Q: The target is human Protein regulator of cytokinesis 1: GAAALKNYYEVHKELFEGVQKWEETWRLFLEFERKASDPNRFTNRGGNLLKEEKQRAKLQKMLPKLEEELKARIELWEQEHSKAFMVNGQKFMEYVAEQWEMHRLEKERAKQERQLKNKKQTETEMLYGS

The starting minibinder is: NKASKKEEDEELEEDAKAIIRVAEQIVEALEEHGSSRSEQIKEAIEETIKKLKKALKSGGSPEEIEELMEELKDLIDAAMDELQ

Here is the predicted structure of the unmutated complex.
């Protein structure tokens, strides 16, 4: 009936608010991660290196807490309604795991690329210095 | 003043961890830079990080932790000058 539909939207709304909170926190975390990876970040004497690192670390600690809270809410909702909670056609906690894995892989790729570039530079210097 | 000593110690520990992470990142940049001065600064940073991590692990005094943090800040400033 109409009362059941209202309860569905109210619970659904709370879950989407949690999703929105996670997505905004994730977006901000990635912004600070990008700043930390900027090769020019150490050439700006007016920069806020420590302040930015404290904020990055705060967001990094917040995300698992938000994820655990959201996972628990989603599991209860799914149990109560006998159906999957989907966002844009995907289970949200699967999307979250994919975001973390994609980020980890990109960081590994960037590190390996920098290490390969440094190895080539060292090899060139040894050739000329010999 | 009723600010908890426990809150001050926790904040100091978090600040120390943050400066260690920044210092570890600037060591990577110094390695890529590759000058002899970069190596000297890198070695000093690494030694200071080691001392600060030990003080944090063993429960070193706030004064010891603050002194090591200030030394690390000075070394980070020197590293930034070299990397410019």

A: All structures and binding effects discussed here are computed predictions, not experimental measurements.

Q: Does the D81N variant enhance binding to the target?

A: No, predicted binding is about the same, so the starting design remains the baseline. The binder's Asp81, on helix 3, forms a salt bridge with target Arg45. Neutral asparagine loses it, and binder Asp77 loses its backbone hydrogen bond to that arginine, apparently at little cost.

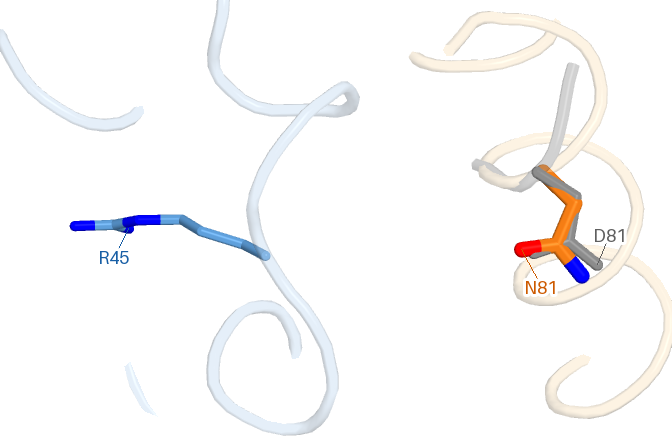
D81N beside target Arg45, with the old side chain gray, the new one orange and target residues blue. Each close-up shows one of several predicted models, with close polar atoms joined by dashes; the text goes by what most predictions agree on, which may be fewer bonds.

Q: Before I put R21V on the order sheet, does it hurt binding?

A: No, it is predicted to help, and it becomes the baseline. On binder helix 1, Arg21 forms a salt bridge with target Glu53 but sits near the target's positive Arg56. Valine still packs against Glu53, so relief of repulsion may outweigh the lost bridge. Binder Glu28 also loses its bridge to target Arg114.

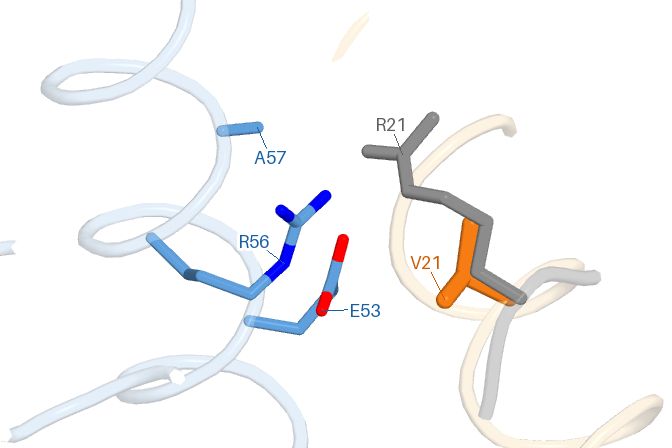
R21V with target Glu53, Arg56 and Ala57.

Q: Is Q25E/E28S/A29L deleterious to binding?

A: Yes, severely so in the prediction. Along binder helix 1, Glu25 replaces a hydrogen bond to target Arg41 with a salt bridge but stops packing against target Phe42. Ser28 loses a glancing contact with target Arg114, which Leu29 now reaches while still touching Phe42. Leucine may crowd this patch, but no mutation can be singled out.

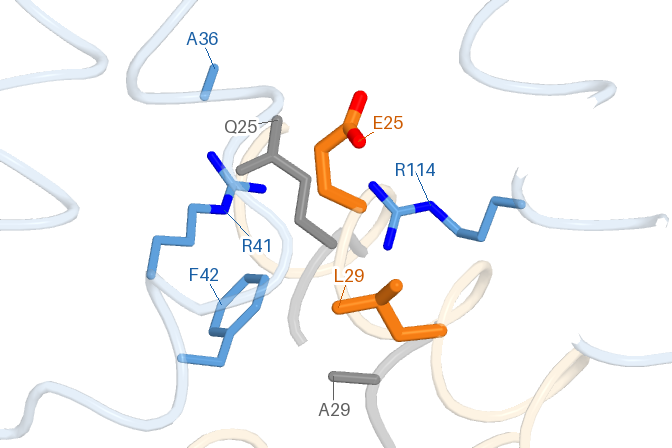
Q25E and A29L with target Arg41, Phe42 and Arg114.

Q: Does A18R/V21Y/I26L enhance binding?

A: No, predicted binding falls sharply. In the baseline, binder Ala18 and Val21 rest against target Glu53, and binder Ile26 against target Phe42. This design cannot be placed reliably on the target, so crowding by arginine and tyrosine is only a guess.

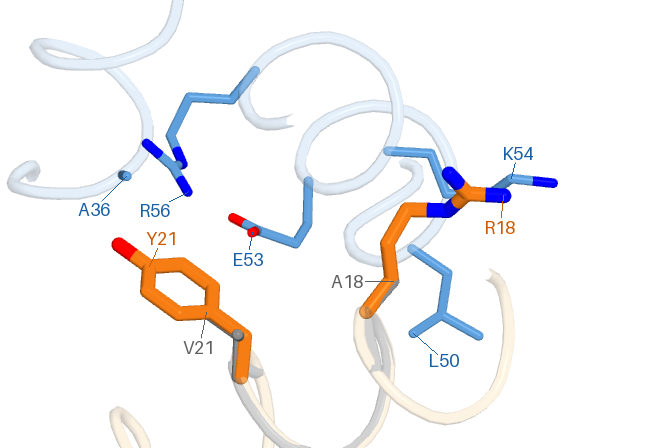
A18R and V21Y laid onto the baseline's pose, near target Glu53, Lys54 and Arg56.

Q: Would ordering E32R cost me any binding?

A: No, it's predicted to be essentially neutral, and it isn't kept. The binder's Glu32 pairs with target Arg114, whereas arginine puts like charges together. Binder Glu28 regains its bridge to Arg114, which may compensate.

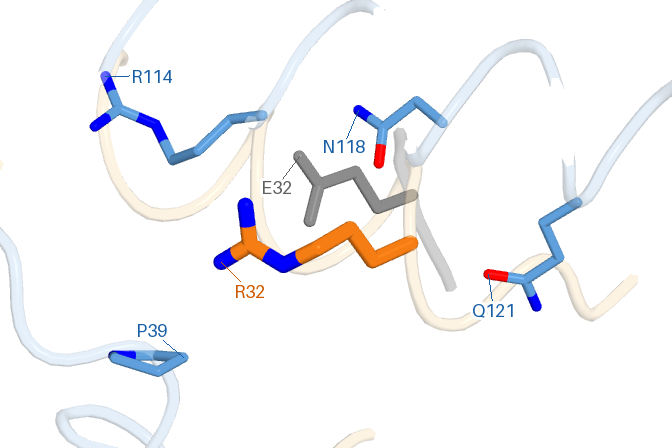
E32R with target Arg114, Asn118 and Gln121.

Q: Is V21I deleterious?

A: Yes, it is computed to weaken binding, so valine stays. Both side chains pack against target Glu53, and binder Glu28 regains its bridge to target Arg114, so the contacts don't explain the loss. Perhaps the extra carbon fits poorly.

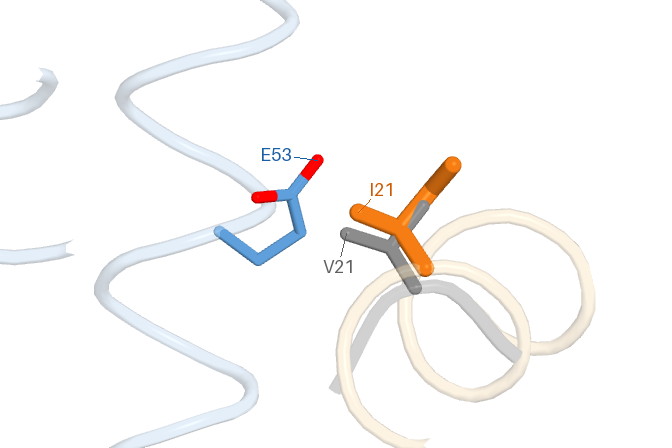
V21I beside target Glu53.

Q: Does E11K/Q25Y/D77K improve binding?

A: No, modelled binding is far weaker. Binder Glu11 only grazes target Lys54, but lysine there brings like charges close. Tyr25 packs against target Ala36 and Phe42 without the hydrogen bond to Arg41. Lys77 loses the salt bridge and backbone hydrogen bond to target Arg45, and binder Met80 slips off Phe42. Adding positive charge opposite a positive surface is a plausible cause, though the tyrosine may contribute.

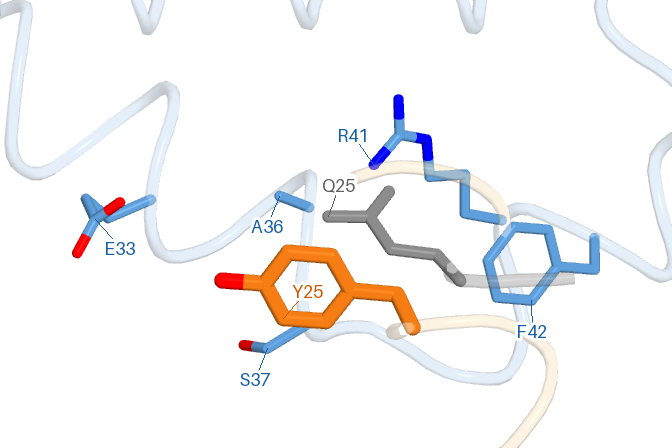
Q25Y with target Ala36, Arg41 and Phe42.

Q: Before I order D15L/D77E/M80L, does it hurt binding?

A: Yes, predicted binding suffers badly. The binder's Leu15 merely packs against target Lys54, where aspartate makes a salt bridge. Glu77 keeps its charge yet loses hold of target Arg45, and Leu80 also leaves Arg45 while retaining target Phe42 and Leu49. These losses probably add up.

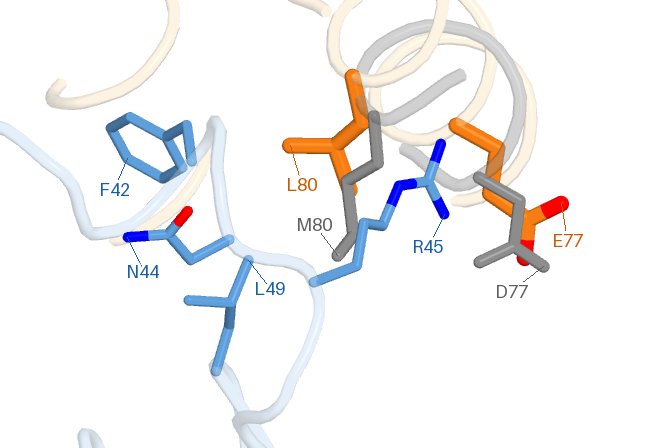
M80L and D77E with target Phe42, Arg45 and Leu49.

Q: Is K50R deleterious to binding?

A: No, it is neutral in the prediction, and the baseline stands. On binder helix 2, neither lysine nor arginine makes a lasting contact with the target, and the charge is conserved.

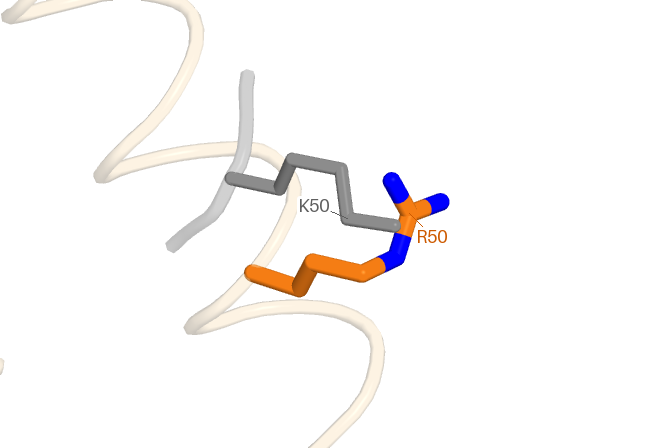
K50R, with no target residue close enough to draw.

Q: Does I19E/L83T/Q84D enhance binding?

A: No, it greatly reduces predicted binding. Binder Ile19 only brushes target Leu50, while glutamate presses a charged side chain against that hydrophobic residue. Thr83 gives up leucine's packing against target Phe42, Asp84 stays peripheral, and binder Glu32 loses its bridge to target Arg114. A poorer match to hydrophobic surfaces may be responsible.

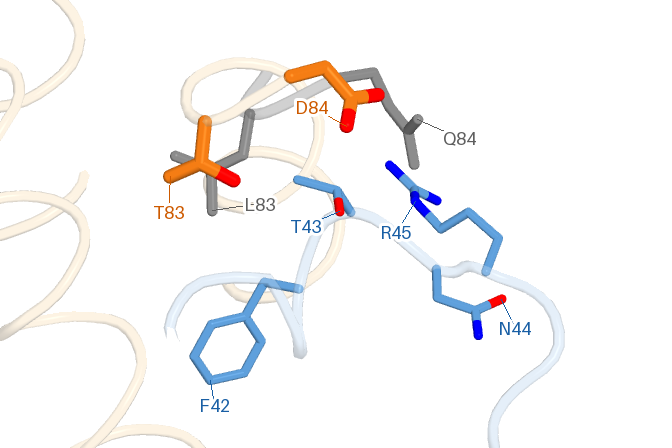
Q84D and L83T with target Phe42, Thr43 and Arg45.

Q: If V21H/L83S/Q84Y goes on the order sheet, does binding suffer?

A: Yes, it is expected to suffer greatly. The mutations replace the binder's valine against target Glu53, its leucine against target Phe42 and its loosely contacting terminal glutamine. No trustworthy bound arrangement emerges, so new contacts can't explain the result.

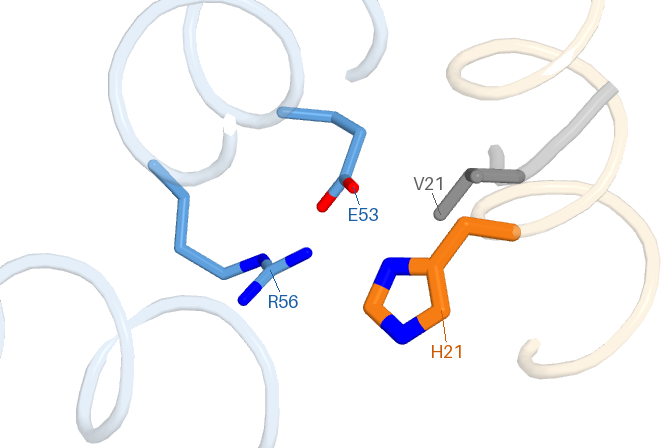
V21H with target Glu53 and Arg56.

Q: Is M80Q deleterious?

A: No, it is predicted to be neutral, and methionine stays. The binder's Met80 lies against target Phe42, Arg45 and Leu49. Glutamine keeps the Arg45 contact and hydrogen-bonds to the backbone of Phe42, which may repay the lost hydrophobic packing.

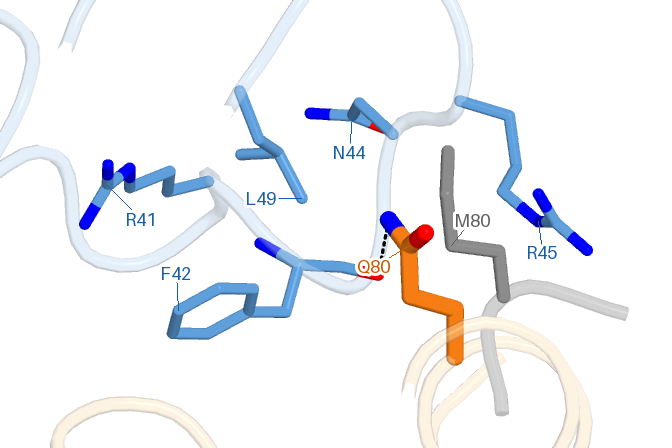
M80Q with target Phe42, Arg45 and Leu49.

Q: Does D77S/M80F/D81F strengthen binding?

A: No, computed binding drops steeply. The binder's Ser77 and Phe81 lose the aspartates' salt bridges to target Arg45, and Phe80 touches only target Phe42. Since D81N is tolerated, the trouble may be that all these positions release Arg45 at once, though aromatic bulk could also matter.

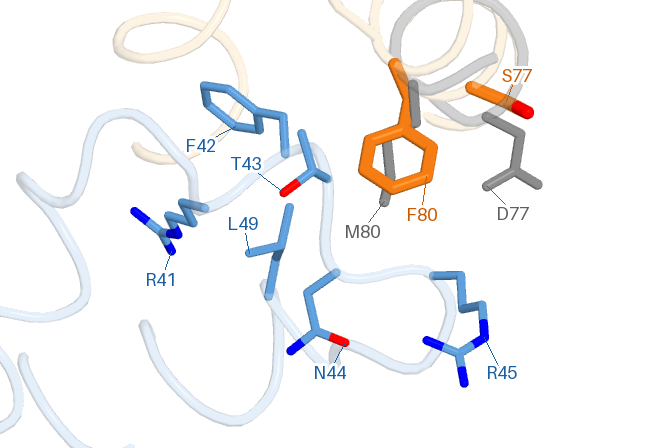
M80F and D77S with target Phe42, Arg45 and Leu49.

Q: Before I order I26P, does it hurt binding?

A: Yes, the predicted loss is large. Proline still touches target Phe42, as isoleucine does, but binder Ala29 loses that ring and binder Glu32 loses its bridge to target Arg114. Proline lacks the backbone hydrogen that a helix needs, so it probably distorts helix 1.

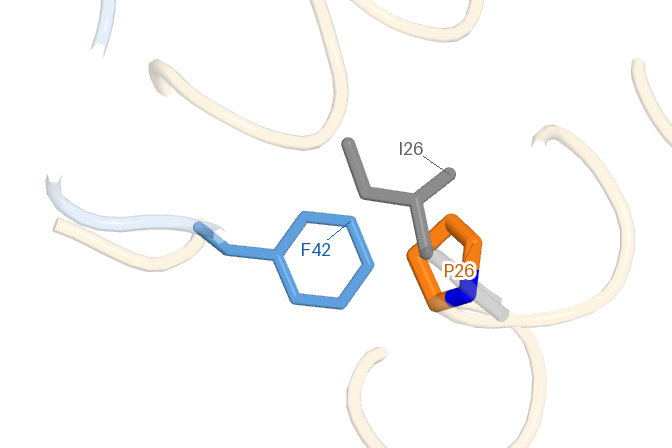
I26P beside target Phe42.

Q: Is Q25G/E32A/E67A deleterious to binding?

A: No, it is predicted to be advantageous, and it becomes the baseline. Binder Gln25 hydrogen-bonds to target Arg41 and packs against Phe42, whereas glycine only skims them. Ala32 trades the bridge to target Arg114 for packing against target Asn118, and binder Glu28 takes over that bridge. Position 67, on helix 3, has no stable target contact either way. Smaller side chains may let helix 1 settle better, but no one mutation can take the credit.

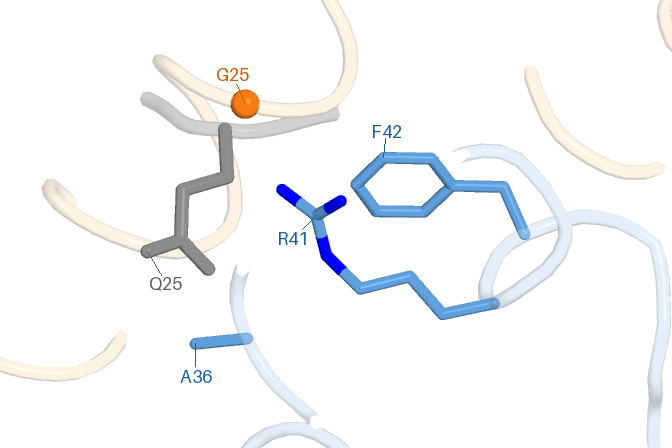
Q25G with target Ala36, Arg41 and Phe42.

Q: Does adding Q84Y enhance binding?

A: No, predicted binding is much weaker, so it is dropped. The binder's Gln84 lightly touches target Phe42, Thr43 and Arg45, while tyrosine packs against Phe42 and Thr43. Elsewhere, binder Glu14 loses its bridge to target Lys61, and binder Val22 leaves target Glu53. The ring may shift the whole binder, gaining local contact at a distant cost.

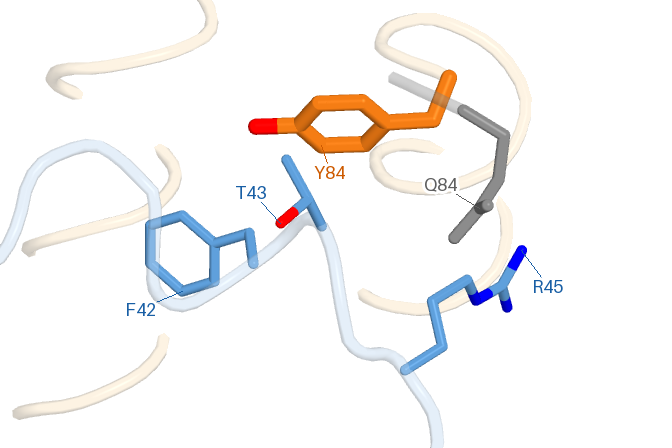
Q84Y with target Phe42, Thr43 and Arg45.

Q: Which design comes out best overall?

A: The one carrying R21V/Q25G/E32A/E67A, which is predicted to bind far better than the start, with a confidently modelled interface: NKASKKEEDEELEEDAKAIIVVAEGIVEALEAHGSSRSEQIKEAIEETIKKLKKALKSGGSPEEIEALMEELKDLIDAAMDELQ

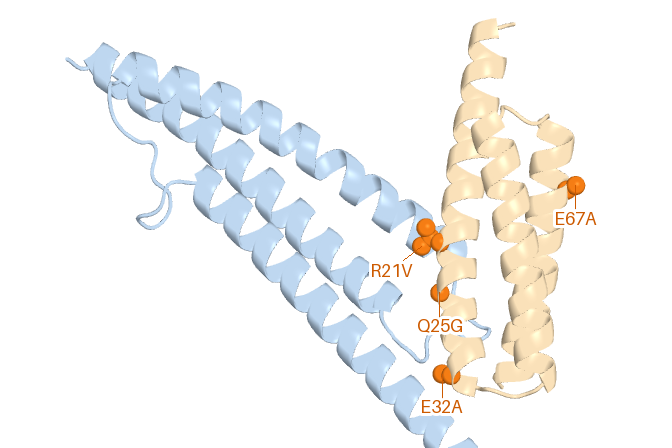
The final complex, with the target pale blue, the binder pale orange and side chains that differ from the start as orange spheres.

Q: What does this target want from a binder?

A: The predictions favor a hydrophobic center bordered by acidic side chains. Binder Ile26, Ala29 and Met80 cover target Phe42, while binder Val22 and Met80 meet target Leu49. Around them, binder Glu14, Asp15, Glu28 and Asp81 pair with target Lys61, Lys54, Arg114 and Arg45, respectively, and binder Asp77 also holds Arg45. Glutamine at binder position 80 or asparagine at 81 is tolerated.

They also favor compact residues along helix 1: valine at 21, facing target Glu53, and glycine at 25 with alanine at 32, though that pair is only seen together with E67A. They disfavor isoleucine at 21, proline at 26 and tyrosine at 84. Less certainly, the combined mutations argue against abandoning target Arg45, placing lysine opposite the target's positive residues, or making the binder's Ile19 and Leu83 polar.